Designing a nanobody against a MutS-like domain

The target is the DNA mismatch repair protein MutS-like N-terminal domain-containing protein from a Phycisphaerales bacterium.

Target sequence: MSNQVESVVDRLEALKREQGGAVLLFRLGDFYESFGTDALVVSQVCHVGRCSRPRVGWLAGIPYHRLDESVRRLQQAGYRVAVCQQETNEAGERVERWKSY

Starting nanobody, numbered sequentially along the chain: QVQLQESGGGSVQAGGSLRLSCVASGSTSNIKMRDWYRQAPGKQRELVAGIIGFGLRNYGDFVKGRFTISRDNAKNTVYLQMDSLKPEDTAVYYCAALSRSEDGPYGEYWGHGTQVTVSS

A model of the two together, with the target as the first chain:
Amino acid sequence: MSNQVESVVDRLEALKREQGGAVLLFRLGDFYESFGTDALVVSQVCHVGRCSRPRVGWLAGIPYHRLDESVRRLQQAGYRVAVCQQETNEAGERVERWKSY
Amino acid sequence: QVQLQESGGGSVQAGGSLRLSCVASGSTSNIKMRDWYRQAPGKQRELVAGIIGFGLRNYGDFVKGRFTISRDNAKNTVYLQMDSLKPEDTAVYYCAALSRSEDGPYGEYWGHGTQVTVSS
């Protein structure tokens, strides 16, 4: 295991490339959370609050029950959306699953 | 709404290892970030390691591969494995969390700290 770690920003950009440049939303508790520059877009387009923390930049979360409305707004503004969610697979393992909109 | 409690601190000789634990309790389902900070007397508090989202991790520059952050979500616990300890790692180590209530603002929460002392 390597303790040489990419910055959080670099890791988020890599994930964003893997999802075709989509705005990334992560299901964390009762929210779909966005980070960095995606958080600015989500805050502005979906009218949700945001905060700033040094090592991640911006955070903005969409309440879980407002996902469909929020994706619609993002798509109308010209963004693609990818959602990451942890699920339990058929073998009983916790895995991350991505869904594109 | 979130309470954090560190444990696992103590005294060790240079080159040794310690494992710190931070248990979160209360309203923990909406935690977005779990971090370790440290503060030596007369110095500013500095980031040691953090976990964001499902597992995005980062470390302070001074760590240089010696420390590893991990978590056990079932126990609401994060760990800091500290190897190859040096006297300059002597400090109080604090865990912190960033969380949010539904439709509320983000809030920061801190533990009370655990002392780590590394002797030469």

All structures and outcomes here come from computational prediction of the interface, and none has been measured.

The first design changes R to I at binder position 100, in CDR3, and predicted affinity falls sharply. R100 lies against target F31 and hydrogen bonds to the backbone of target G61. An isoleucine side chain cannot make that bond, which may matter, but the mutant has no reliable placement on the target to inspect. The starting design remains the running best.

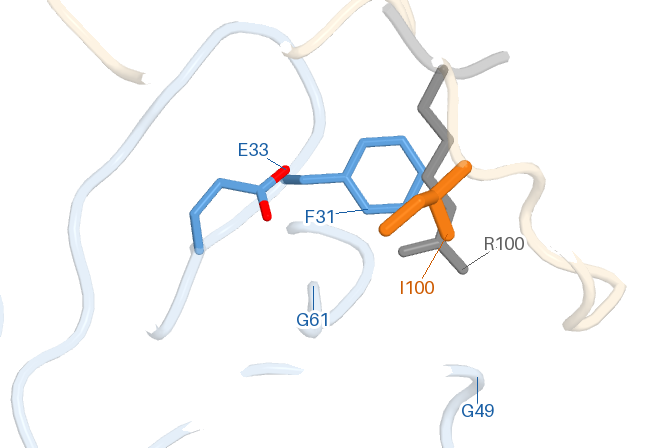
R to I at position 100, with the old side chain in gray, the new one in orange, and target F31, E33 and G61 in blue. The close-ups each come from a single predicted structure, whose polar contacts are dashed; the text counts only contacts that most of the models share.

Next come N to I at position 58, S to F at position 101 and Y to D at position 106. Together they score far below the running best. In CDR2, N58 hydrogen bonds to target R55. In CDR3, S101 only grazes target F31, while Y106 hydrogen bonds to target E33 and the backbone of A60 and G61. Aspartate would remove the ring and bring a negative charge near E33. This is a plausible cause, though the new complex is too uncertain to confirm it.

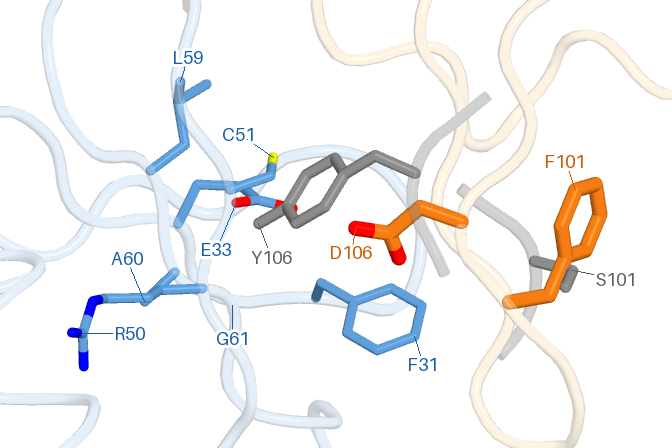
Y to D at position 106 and S to F at position 101, with target F31, E33, A60 and G61.

A design with N to D at position 30, F to S at position 54 and Y to F at position 106 is strongly disfavored by the calculation. No dependable binding mode emerges, so we reason from the old contacts. N30, in CDR1, hydrogen bonds to target D30, which could repel another aspartate. F54, in CDR2, covers target F26 and L28, as serine hardly could. Phenylalanine at 106 lacks the hydroxyl for bonding to target E33. Any of these could contribute.

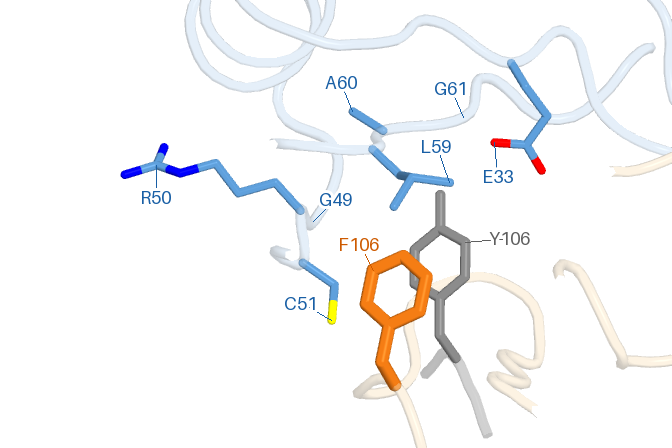
Y to F at position 106, with target E33, R50, C51 and L59.

With M to Y at position 33 and L to N at position 56, the nanobody is predicted to bind much worse. In CDR1, residue 33 exchanges contact with target R53 for L59. In CDR2, residue 56 leaves target L12 and hydrogen bonds to R11. The new polar bond apparently does not repay the lost packing, although the two mutations cannot be judged separately.

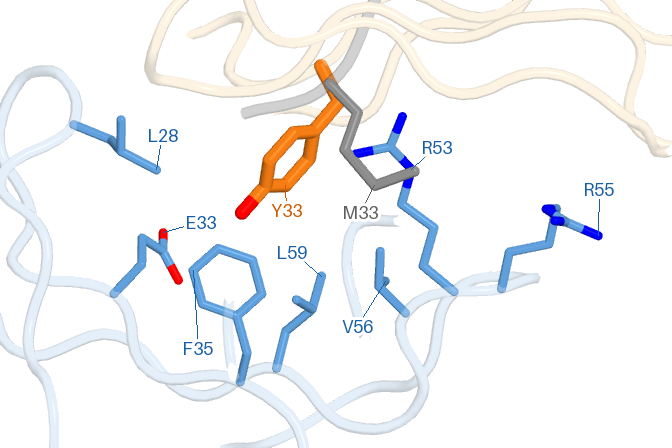
M to Y at position 33, with target R53, V56 and L59.

Changing only N to L at position 30 makes predicted affinity fall steeply. Binder N30 hydrogen bonds to both the side chain and the backbone of target D30. Leucine is of similar size but has no polar group, and the mutant cannot be placed with confidence. These bonds may help to seat CDR1.

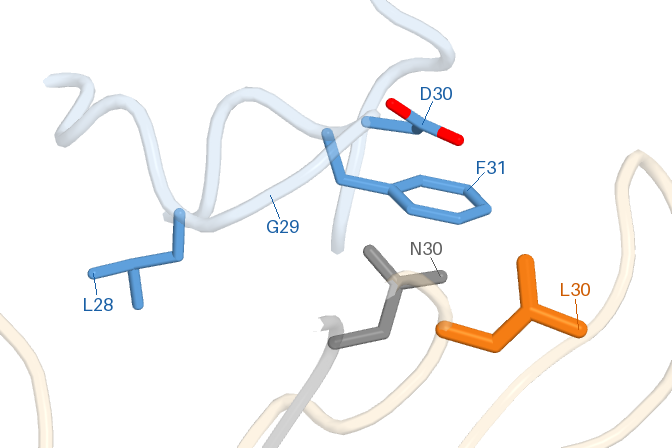
N to L at position 30, with target G29, D30 and F31.

The next design combines I to Q at position 51, F to H at position 54 and R to H at position 100, and it underperforms badly in silico. Binder residue 51 goes from brushing target R55 to having no consistent contact. H54 hydrogen bonds to target Q86 and keeps L28 but loses F26, among other neighbors. H100 stays on target F31 and bonds to E33 in place of the G61 backbone. Again, new hydrogen bonds do not ensure a better prediction.

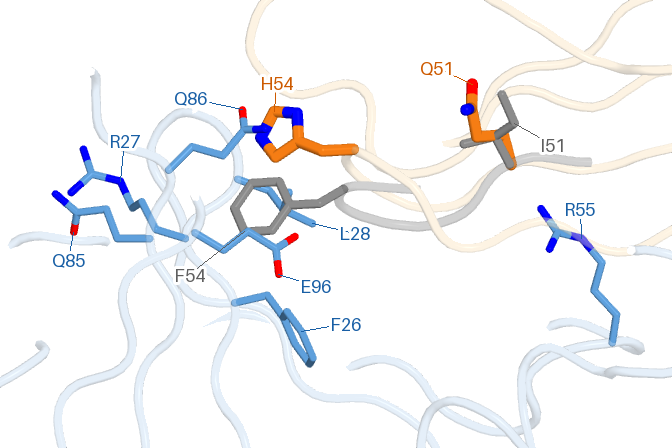
F to H at position 54 and I to Q at position 51, with target F26, L28, R55 and Q86.

R to L at position 100 scores below the running best, which is still the starting design. Leucine rests against target F31 and G61 without arginine's backbone hydrogen bond, and binder F54 loses touch with target Q86. Nonpolar contact seems to replace only part of what arginine offers here. The contacts do not explain why leucine fares less poorly than isoleucine.

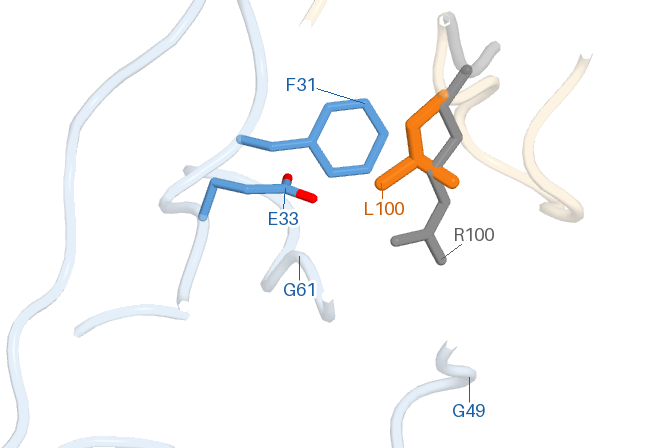
R to L at position 100, with target F31, E33 and G61.

With F to I at position 54, predicted affinity rises. Phenylalanine reaches target F26, L28, C84, Q85, Q86 and E96, whereas isoleucine keeps only the hydrophobic F26 and L28. Elsewhere, binder M33 gains target V56, binder L98 gains target C51, and binder Y37 hydrogen bonds to target R53. The smaller side chain may let the rest of the nanobody settle more closely. This design becomes the running best.

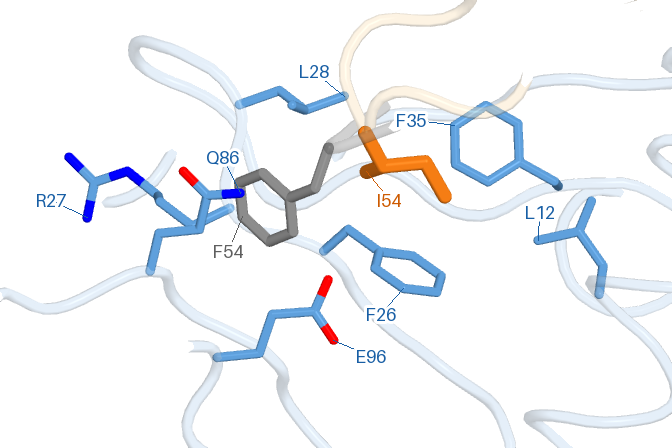
F to I at position 54, with target F26, L28, Q86 and E96.

On that background, K to A at position 32, M to I at position 33 and E to G at position 102 are heavily disfavored by the calculation. K32, in CDR1, forms a salt bridge with target E33 and a hydrogen bond to the L28 backbone, and alanine loses both. I33 retains target L59 but not R53 or V56, while binder residue 102 is peripheral before and after. The CDR1 losses look the likelier cause, though no mutation is isolated.

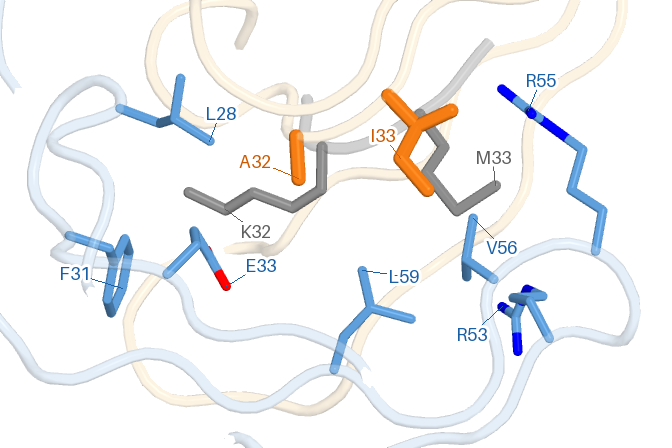
K to A at position 32 and M to I at position 33, with target L28, E33, R53 and L59.

A design with M to I at position 33, N to Y at position 58 and R to I at position 100 outperforms the running best in silico. Here I33 keeps methionine's contacts with target R53, V56 and L59. Y58 retains target V8 and R55 and adds V56, plausibly because its ring offers more surface. I100 keeps target F31 but loses the bond to G61. We cannot apportion the credit, but a mutation that is very costly alone in the starting design is accommodated here, so context matters. All three mutations are carried forward.

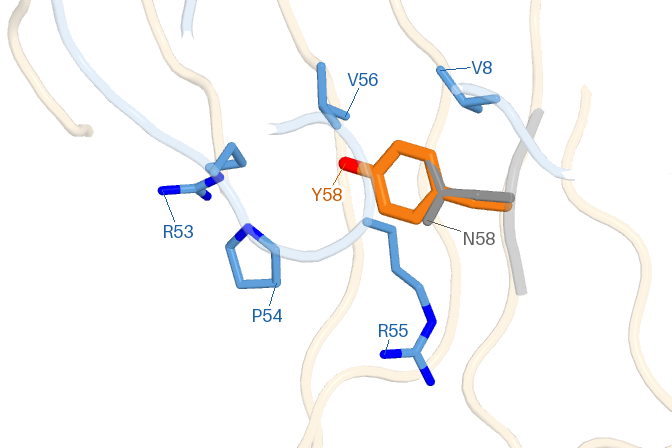
N to Y at position 58, with target V8, R55 and V56.

Made alone, K to A at position 32 is predicted to bind worse. In this running best, lysine no longer forms its salt bridge, but it still touches target L28, F31 and E33 and bonds to the L28 backbone. Alanine keeps only F31, and binder N30 loses its bond to the side chain of target D30. Shortening residue 32 probably leaves this patch poorly covered.

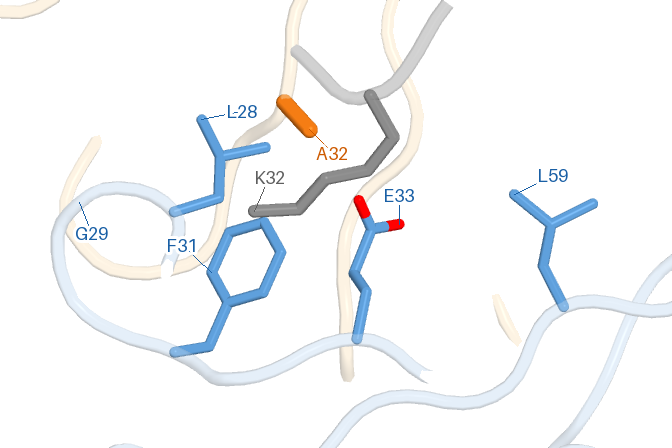
K to A at position 32, with target L28, F31 and E33.

When N to L at position 30 is tried on this background, predicted affinity falls. Leucine touches target F31 but gives up the hydrogen bonds to D30. The nanobody shifts, and binder K32 loses its bond to target L28. A new salt bridge from binder R34 to target E33 appears insufficient to compensate, supporting the idea that N30 positions the loop.

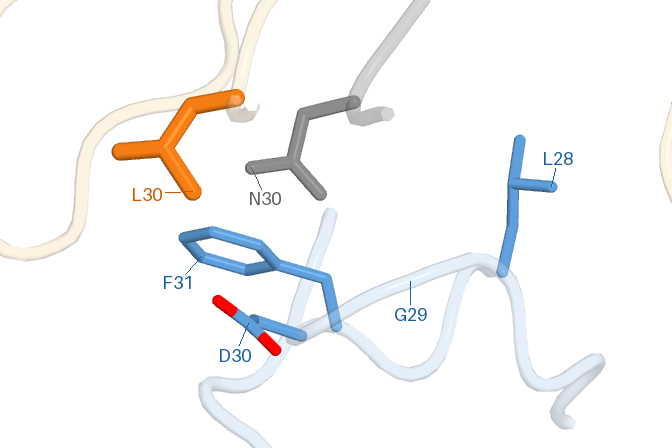
N to L at position 30, with target L28, D30 and F31.

I to F at position 52, in CDR2, scores far below the running best. Isoleucine fits against target F35 and V56, while phenylalanine touches V8 and F35. Binder I54, L56 and Y106 lose packing with target L28, V8 and E33, respectively. The site is hydrophobic, but the ring seems to have a shape that displaces its neighbors.

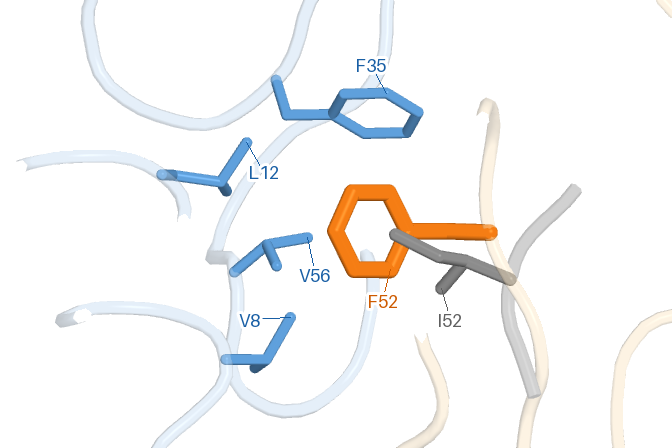
I to F at position 52, with target V8, F35 and V56.

The calculation strongly disfavors D to Y at position 35. This CDR1 aspartate forms a salt bridge with target R53 in the running best. Tyrosine removes the charge and adds bulk. Either could be responsible, and the prediction offers no trustworthy arrangement to distinguish them.

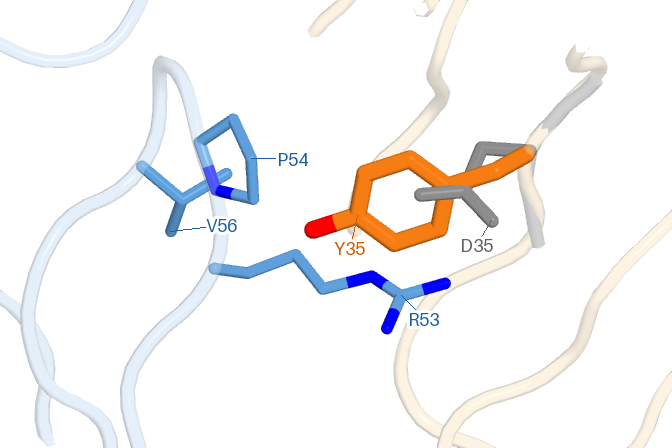
D to Y at position 35, overlaid on the earlier design's pose, with target R53, P54 and V56.

Pairing K to A at position 32 with G to F at position 53 gives a design that is predicted to bind better. A32 makes little contact. In CDR2, however, where glycine only skims target L28, the new ring lies against target F26, L28, E33 and F35. Since the alanine alone is unfavorable on this same background, the gain can be credited to F53, which probably takes over surface that lysine covered and extends onto the aromatic residues beside it. Both mutations enter the running best.

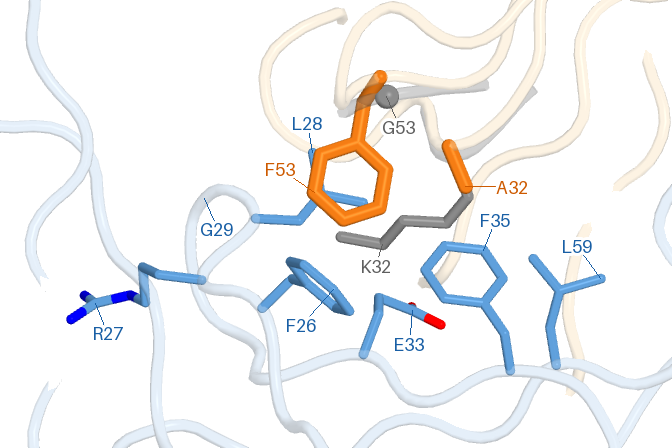
K to A at position 32 and G to F at position 53, with target F26, L28, E33 and F35.

With F to H at position 53 and Y to V at position 106, predicted affinity falls a long way. H53 hydrogen bonds to target E33 and the R27 backbone but loses F26 and F35. V106 touches only target C51, giving up tyrosine's broad packing and its bonds to E33, A60 and G61. Both losses could matter, and their shares are unknown.

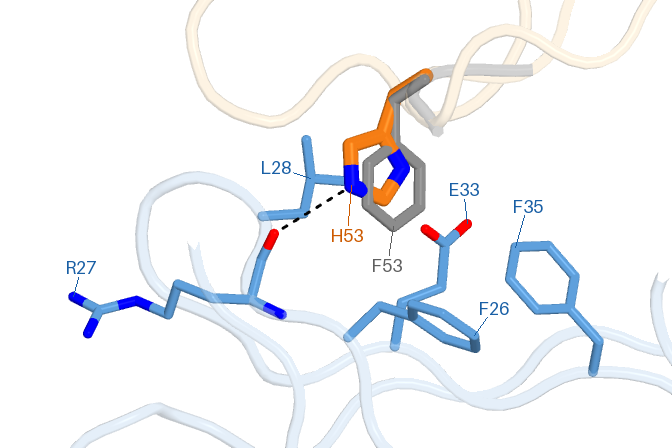
F to H at position 53, with target F26, R27, E33 and F35.

S to Y at position 29 with I to D at position 52 underperforms by a wide margin in silico. In CDR1, tyrosine makes contact with target G29 and D30, where serine hardly reaches the surface. D52 stays against target F35 but loses V56. Placing a charge in this hydrophobic patch likely costs more than any benefit from the tyrosine.

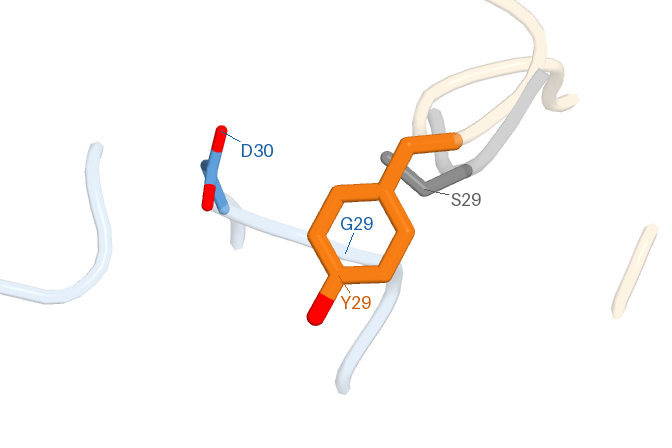
S to Y at position 29, with target G29 and D30.

Another design makes I to P at position 52, I to T at position 54 and L to I at position 98, and it is predicted to bind much worse. P52 loses target F35 and only grazes V8 and V56. T54 keeps target F26 and adds F35, while I98, in CDR3, trades target C51 and L59 for R53. Binder L56 also leaves target L12. Proline may distort CDR2, but the lost CDR3 packing could matter as well. None of these mutations is kept.

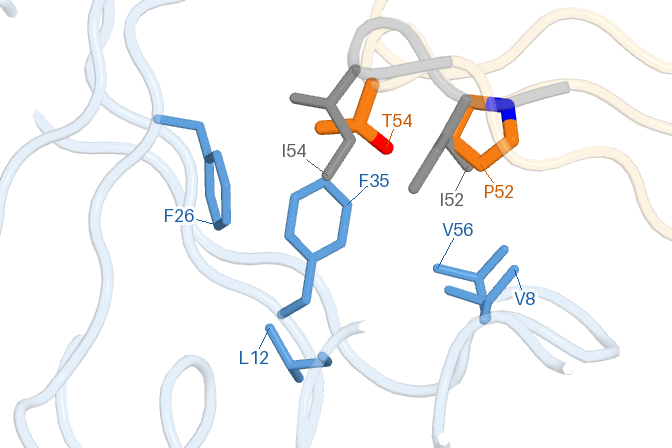
I to T at position 54 and I to P at position 52, with target V8, F26, F35 and V56.

The best design overall is therefore the one that introduces F53. It differs from the start by A32, I33, F53, I54, Y58 and I100, scores far above it, and has a confidently predicted interface.

Final sequence: QVQLQESGGGSVQAGGSLRLSCVASGSTSNIAIRDWYRQAPGKQRELVAGIIFIGLRYYGDFVKGRFTISRDNAKNTVYLQMDSLKPEDTAVYYCAALSISEDGPYGEYWGHGTQVTVSS

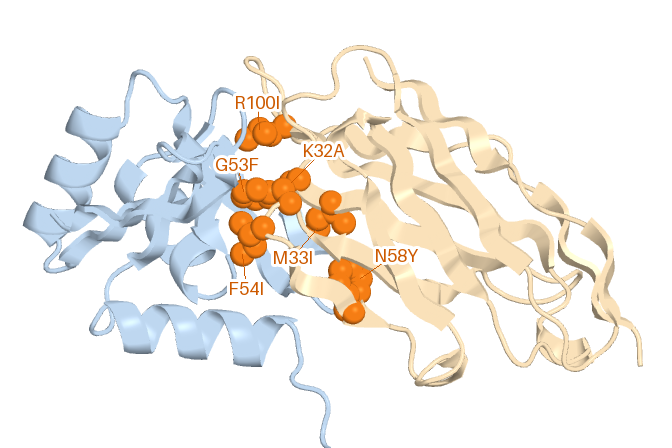
The final complex, with the target in pale blue, the binder in pale orange, and side chains that differ from the start as orange spheres.

Against this target, the predictions favor a hydrophobic, closely fitted CDR2. Binder F53 covers target F26, L28 and F35, flanked by isoleucines at 52 and 54, while L56 and Y58 extend the contact over target V8, L12 and V56. Aliphatic side chains at binder positions 33 and 98 meet target L59. The favored design also keeps its polar anchors: N30 bonded to the backbone of target D30, Y106 bonded to target E33, A60 and G61, and acidic residues at 35, 61 and 108 paired with target R53 or R55.

The predictions disfavor leucine at binder position 30, tyrosine at 35 and phenylalanine at 52. Designs that replace Y106 or put polar residues into the hydrophobic part of CDR2 also fare poorly, though that evidence comes from combined mutations. Two choices depend on their surroundings: alanine at 32 is favored only alongside F53, and isoleucine at 100 only in designs that also carry I33, I54 and Y58.